The target is the coenzyme Q-binding protein COQ10 homolog from Plasmodium yoelii yoelii.

Target sequence: MIVGILPCKLAVNKIIKRRHSILLDKFMNSKEIIYRKNVDIICKNNIFFYTILNVDEYKHFLPYVTDSEITYKCDECFNADLQIENIFFKEKYKSIIKYKYPTTIMVSSHDTSLFYHLITEWDIKDKQNYINVNFYINFKVSSIHNIFI

Starting binder sequence: QRIRKRFYRAKNENGRNVFIIDITTTDADGRVSTEEIEFPDDPDNPEATLEFARRLVRRHSLVNAIIGIPNALLSYGYEYLERRRAAQ

Backbone model:
């Protein structure tokens, strides 16, 4: 009898159980991953926009980010080096960030040890009393991270 | 978002030896989802089974981290920077 799985979770939230198949293993091993999110935030547009661009600060407050540095900066564009880490992995990668104030931030990383490709898009719309943020990410990790090597 | 991972050997419904990885995700609202990944456990080659499980966990953990970072920016990144500015 497993004591730690008593029905308190069933009383709070409906538990959604998913069984992974061989098709899902192929998805996890070789496929690109796409994730989208749309969120309304009570925040000034400029404050949120520069929160995303403030890559030098990521290591101080973001999960998994153990180092972050802006390495080259020009008008509406910069490069950044990031390190992400937990007990299962430690990875570094380079990114190029291009932006158009106050609406658009695009991040890319290609042919690195971590990413075969990474594309991130932030689209920020000012709605007077709040902002609407559309987030999109499309990435494929490099083959060294494949399950079936 | 909080993620827990468990690894163990078991027998499936057909009596076959399997290795199971349970992944439990709890989001900021307290909503819990559970994913279960099952694959054959070859008792004659346990090191291959362990390496497969290790690679699977590492990849899943890495993918979740890559997605978790922008979710943290959406959730609390602006509040952190506002607090830091106010403390200066």
């Amino acid at each position: 009898m497993i004591v730690g799985i008593l029905p308190c979770k069933l009383a709070v939230n409906k538990i959604i159980k998913r069984r992974h198949s061989i098709l899902l293993d192929k998805f996890m091993n070789s496929k690109e991953i796409i994730y989208r999110k749309n969120v309304d935030i009570i925040c000034k547009n400029n404050i949120f926009f520069y929160t995303i661009l403030n890559v030098d600060e990521y290591k101080h407050f973001l999960p998994y980010v153990t180092d972050s540095e802006i390495t080259y900066k020009c008008d509406e564009c910069f490069n950044a080096d990031l390190q992400i880490e937990n007990i299962f992995f430690k990875e570094k990668y380079k990114s190029i960030i291009k932006y158009k104030y106050p609406t658009t931030i695009m991040v890319s990383s290609h042919d690195t040890s971590l990413f075969y490709h990474l594309i991130t898009e932030w689209d920020i719309k000012d709605k007077q009393n709040y902002i609407n943020v559309n987030f999109y990410i499309n990435f494929k990790v490099s083959s060294i991270h494949n399950i079936f090597i | 978002q909080r993620i827990r991972k468990r690894f163990y050997r078991a027998k499936n419904e057909n009596g076959r030896n399997v290795f199971i990885i349970d992944i439990t995700t709890t989001d900021a609202d307290g909503r819990v989802s559970t994913e279960e990944i099952e694959f054959p456990d070859d008792p004659d080659n346990p090191e291959a089974t362990l390496e497969f499980a290790r690679r699977l966990v590492r990849r899943h953990s890495l993918v979740n981290a890559i997605i978790g970072i922008p979710n943290a920016l959406l959730s609390y990144g602006y509040e952190y920077l506002e607090r830091r500015r106010a403390a200066q």

All structures here were predicted, and each binding outcome was computed from them rather than measured.

## Variant 1: L81V

L81, in the binder's second helix, rested against target T51 and E57. L81V was predicted to be tolerated, and the starting design remained the parent sequence. Valine reached only T51, but the binder shifted and its Y80 gained a hydrogen bond to target E57, possibly compensating.

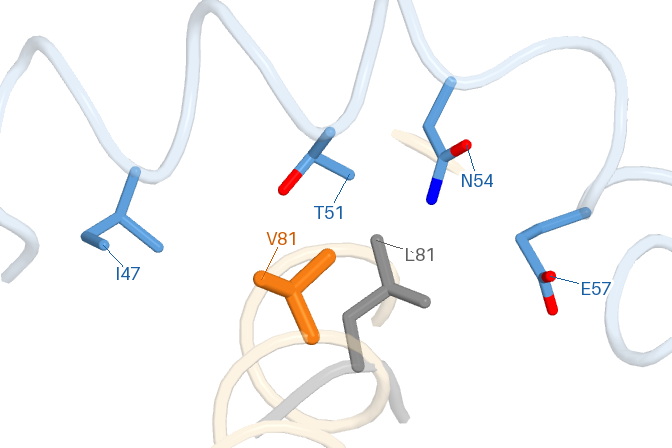
L81V, with the old side chain in gray, the new in orange, and target I47, T51, N54 and E57 in blue. Only one of the repeated predictions is pictured each time, with dashes for its possible hydrogen bonds; the text follows the consensus of the predictions, so the two can differ.

## Variant 2: Y78P

Y78P replaced a tyrosine in the same helix that contacted target I41, C43 and F48. Predicted binding was essentially unchanged, and the mutation was not kept. Proline still touched C43 and F48, suggesting that the large aromatic ring was dispensable.

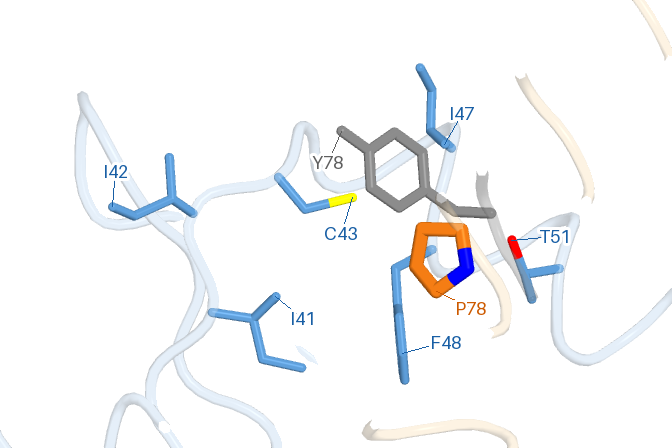
Y78P near target I41, C43 and F48.

## Variant 3: Y78P/L81Y

Y78P/L81Y changed both the tyrosine facing target I41, C43 and F48 and the leucine facing T51 and E57. The pair was predicted to improve binding and entered the parent sequence.

The new Y81 lay against target I47, Y50 and T51, while binder L73, L74 and Y80 added contacts. Since Y78P alone had made little difference, the gain probably came from a broad ring at 81 covering more of the target helix, at least in this background.

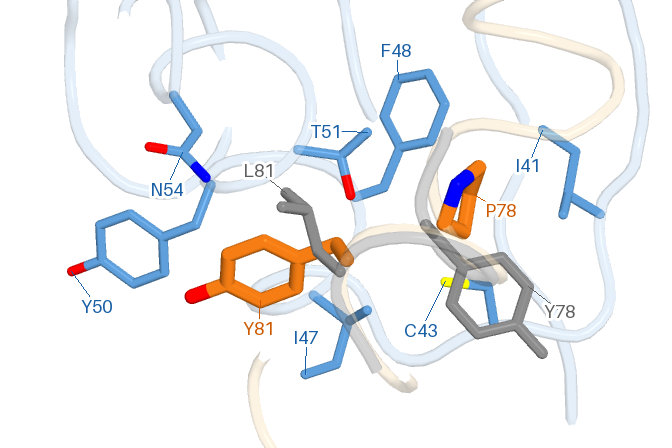
Y78P/L81Y beside target C43, I47, F48, Y50 and T51.

## Variant 4: N71D/Y81L

Binder N71, midway along the second helix, hydrogen-bonded to target Y35 and K37, while Y81 covered target I47, Y50 and T51. With N71D/Y81L, predicted binding was weaker, so the parent sequence stood.

Aspartate kept the bond to Y35 and formed a salt bridge with K37, but leucine retained only T51. The lost packing may have outweighed any benefit from the charge pair, although N71D was not tested alone.

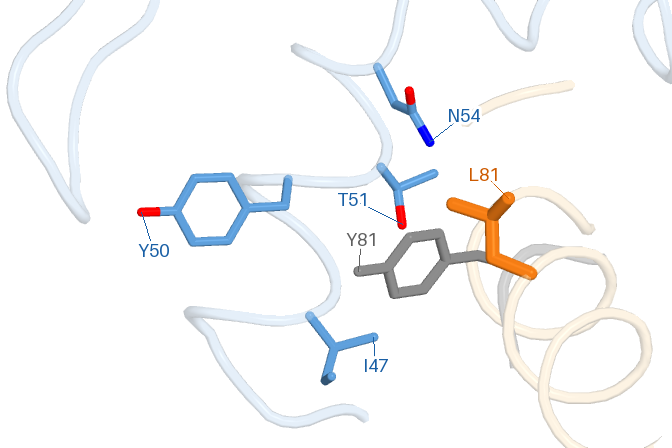
Y81L facing target I47, Y50, T51 and N54.

## Variant 5: P70G/Y81L

P70G/Y81L altered that same tyrosine along with a helical proline nestled against target W122 and F135. The variant was predicted to impair binding and was discarded. Glycine hardly reached the two aromatic rings, and leucine again met only T51. Reduced nonpolar contact at either site could have been responsible.

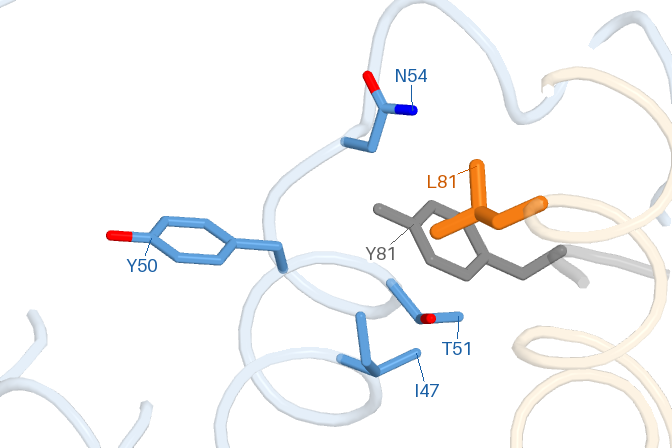
Y81L with target I47, Y50, T51 and N54.

## Variant 6: Y81I

Y81I changed only the tyrosine lying on target I47, Y50 and T51. It was predicted to diminish binding, and tyrosine stayed. Isoleucine touched just T51, and in the shifted complex binder S61 lost its hydrogen bond to target N86. Hydrophobicity alone apparently could not replace the ring's reach in this parent sequence.

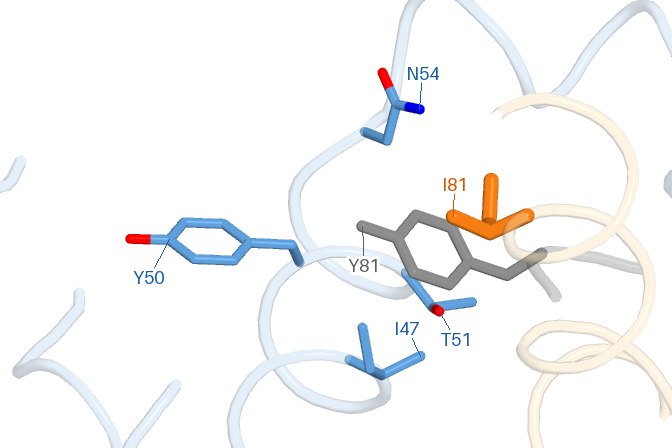
Y81I opposite target I47, Y50, T51 and N54.

## Variant 7: F39M/L62K

F39, in the binder's third strand, had no consistent target partner, whereas L62, early in the second helix, sat among target F89, L114 and H145. F39M/L62K was predicted to be severely damaging and was rejected.

Neither new residue held a stable contact. Placing a charged lysine at a largely nonpolar site was the likelier cause, though an effect of F39M on the binder's fold could not be excluded.

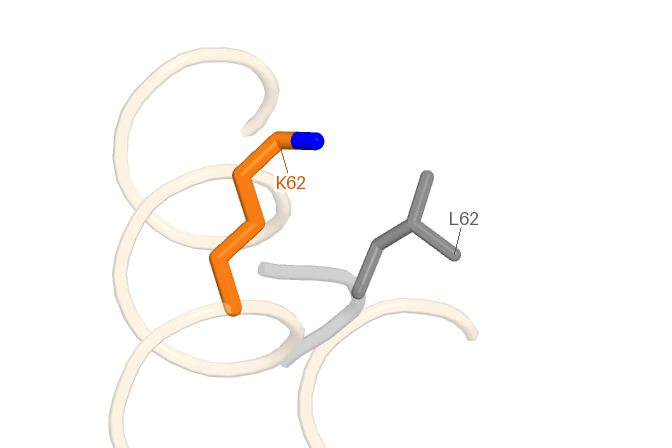
L62K, with the old binder overlaid on the new pose and no target residue near enough to draw.

## Variant 8: S61P

S61 began the binder's second helix, hydrogen-bonding to target N86 and touching F88 and F89. S61P was predicted to boost binding and was carried forward.

Proline gave up the hydrogen bond and packed against target F88 and I149. The binder also shifted, and its third strand gained contacts: S33 met target V39, T34 paired its backbone with target N38, and E35 hydrogen-bonded to target Y35. Proline often fits well at the start of a helix, and here it may have favored a placement that engaged both helix and strand.

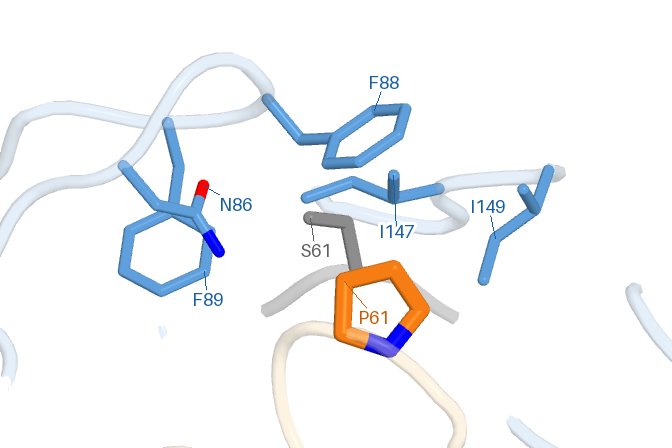
S61P among target N86, F88, F89, I147 and I149.

## Variant 9: E36W/A48F/E51Y

Binder E36 made a backbone hydrogen bond and a salt bridge with target R36. In the first helix, E51 touched target L24 and A48 only grazed it. E36W/A48F/E51Y left predicted binding about the same and was not adopted.

Tryptophan kept the backbone bond and lay against R36, while binder F48 met target L23 and binder Y51 hydrogen-bonded to target H20. These gains may have balanced the salt bridges to R36 lost from binder positions 36 and 38.

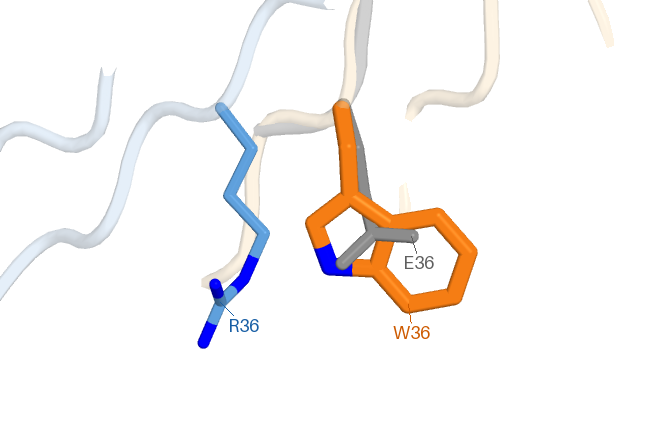
E36W beside target R36.

## Variant 10: T34S

T34S altered the strand residue paired with target N38. The mutation was predicted to be neutral, leaving the parent sequence in place. Serine preserved the hydrogen bond, and because that bond joined two backbones, threonine's methyl group probably mattered little.

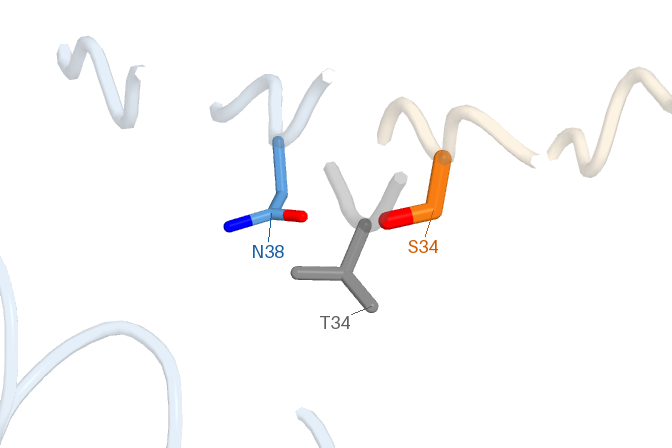
T34S across from target N38.

## Variant 11: R31S

Binder R31, in the same strand, only brushed target D40, I42 and Y130. R31S had no appreciable effect on predicted binding and was set aside. Serine made no lasting contact, but there seemed to have been little to lose at this peripheral position.

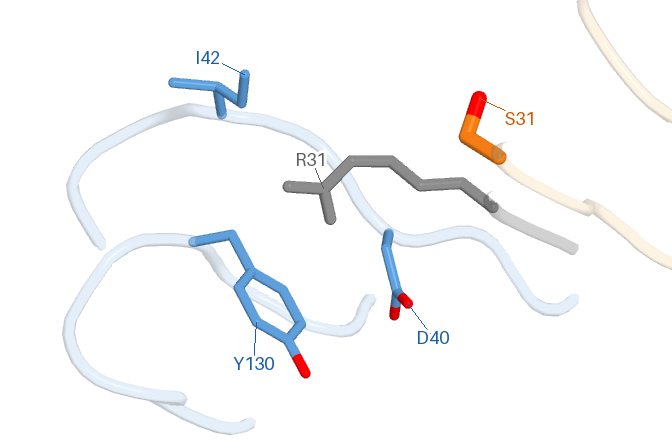
R31S with target D40, I42 and Y130.

## Variant 12: P78Y/Y81L

P78Y/Y81L restored two starting residues, where proline touched target C43 and F48 and tyrosine now spanned I47, Y50, T51 and N54. The reversal was predicted to be tolerated, but the parent sequence kept P78 and Y81.

The restored tyrosine met target I41 and C43, and leucine met T51 and N54. The earlier advantage of P78 with Y81 thus appeared to depend on context, perhaps counting for less once S61P had repositioned the binder.

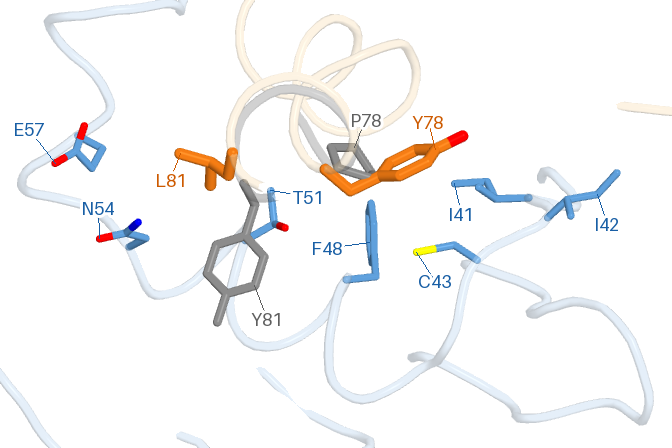
P78Y/Y81L near target I41, C43, F48, T51 and N54.

## Variant 13: E35D

E35, in the binder's third strand, hydrogen-bonded to target Y35 and lay against both Y35 and K37. Predicted binding held steady with E35D, which was not retained. Aspartate kept those contacts and added a salt bridge with K37, so either acidic side chain seemed adequate.

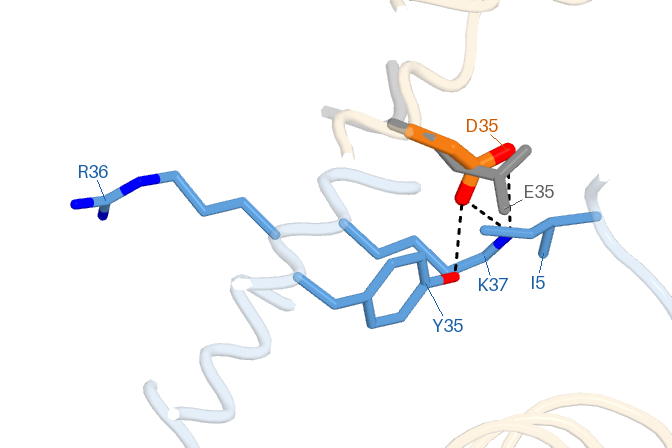
E35D alongside target Y35, R36 and K37.

## Variant 14: H60N

H60, in the loop between the binder's helices, touched target M28 and hydrogen-bonded to the backbone of I147. H60N was predicted to make little difference, and histidine remained. Asparagine merely skimmed target H145 and N146, but binder L62 gained contact with H145 as the complex shifted, possibly offsetting the loss.

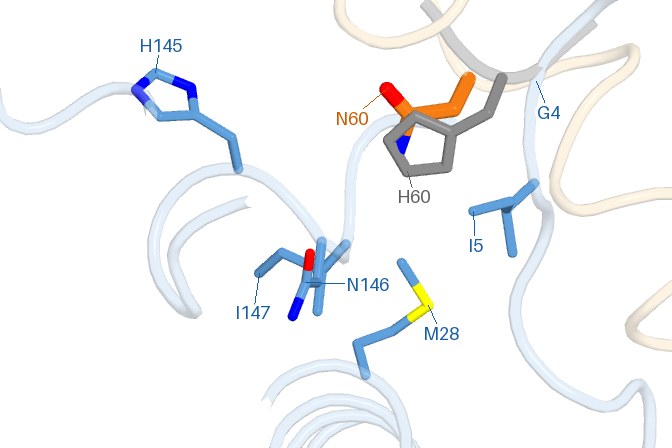
H60N near target M28, H145, N146 and I147.

## Variant 15: I66P/N71D

In the binder's second helix, I66 leaned on target F139, and N71 hydrogen-bonded to target Y35 and K37. Predicted binding was far weaker for I66P/N71D, and the variant was dropped.

The binder adopted a different placement, with neither new residue in steady contact. N71D had kept its partners in variant 4, which pointed toward proline distorting the helix at 66, though the mutations were not separated. Proline lacks the backbone NH used in helical hydrogen bonds, a cost that positions 61 and 78 apparently could bear.

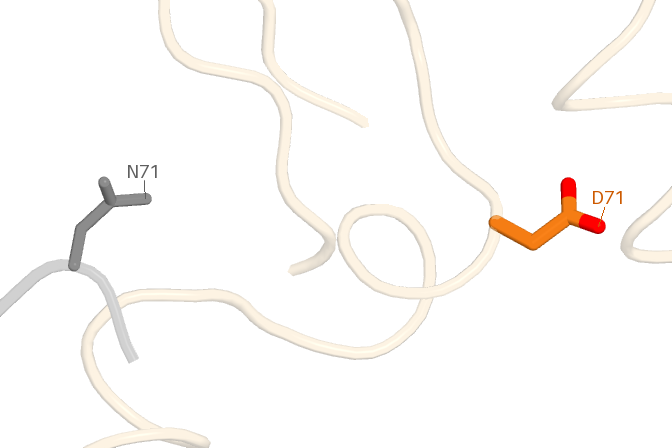
N71D, with the old binder superimposed on the new pose and no target residue within drawing distance.

## Variant 16: F52L/I67Y/Y81V

F52, in the binder's first helix, contacted target F27, M28 and I33. In the second, I67 met target Y35, and Y81 covered target I47, Y50, T51 and N54. F52L/I67Y/Y81V was predicted to be tolerated but did not replace the parent sequence.

Leucine exchanged I33 for target K31, the new tyrosine added target F139, and valine kept only Y50 and T51. Extra packing at 67 may have compensated, or the ring at 81 may have become less important, as variant 12 suggested.

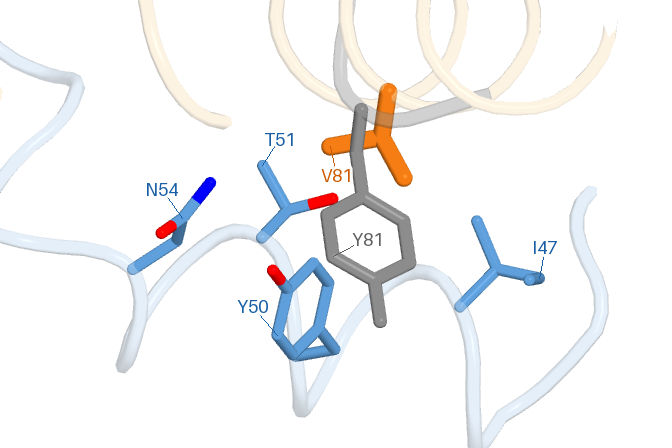
Y81V facing target I47, Y50, T51 and N54.

## Variant 17: E38R/V63F/L74M

Binder E38 touched target I34, paired with its backbone and formed a salt bridge with R36. In the second helix, V63 met target F139, and L74 sat among target K37, V39, F48, W122, V133 and F135. E38R/V63F/L74M was predicted to be advantageous and became the parent sequence.

Arginine kept only the backbone bond, phenylalanine stayed on F139, and methionine traded V39 and V133 for target I41. Aromatic packing at 63 or a better fit of flexible methionine could have helped, but the contacts did not single out a cause.

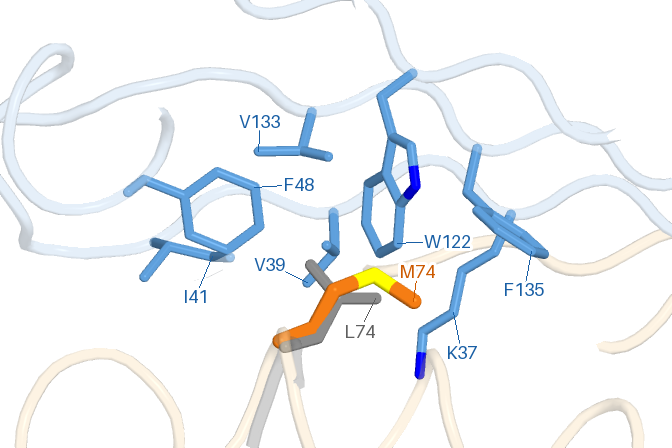
L74M among target K37, V39, I41, F48, W122, V133 and F135.

## What the predictions favored

The best design was variant 17, carrying E38R/S61P/V63F/L74M/Y78P/L81Y relative to the start. Its predicted binding was far stronger than that of the starting design, and its interface was modelled with confidence.

Final binder sequence: QRIRKRFYRAKNENGRNVFIIDITTTDADGRVSTEEIRFPDDPDNPEATLEFARRLVRRHPLFNAIIGIPNALMSYGPEYYERRRAAQ

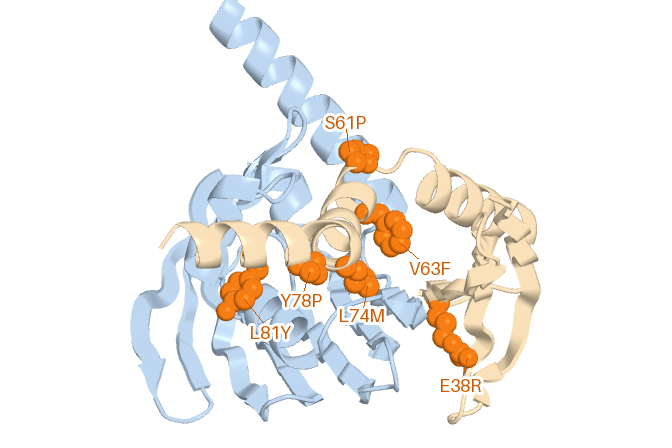
The final complex, with the target in pale blue, the binder in pale orange and side chains that differ from the start as orange spheres.

The predictions favored a largely nonpolar helix laid against the target's aromatic and aliphatic residues. Binder L62, F63, I66, I69, P70, L73 and M74 supplied the central packing, while N71 hydrogen-bonded to target Y35 and K37, and binder Y80 and R84 made polar contacts with target E57. Proline was preferred to serine at 61. Tyrosine at 81 was favored over aliphatic residues before S61P, but less clearly afterward.

Beside the helix, the favored designs paired the backbone of binder positions 34, 36 and 38 with target N38, R36 and I34. That strand accepted varied side chains, and an added salt bridge brought no clear gain. The changes to avoid, inferred from variants with paired mutations, were a charge at 62, proline at 66 and possibly glycine at 70, all of which removed nonpolar contact from the helix.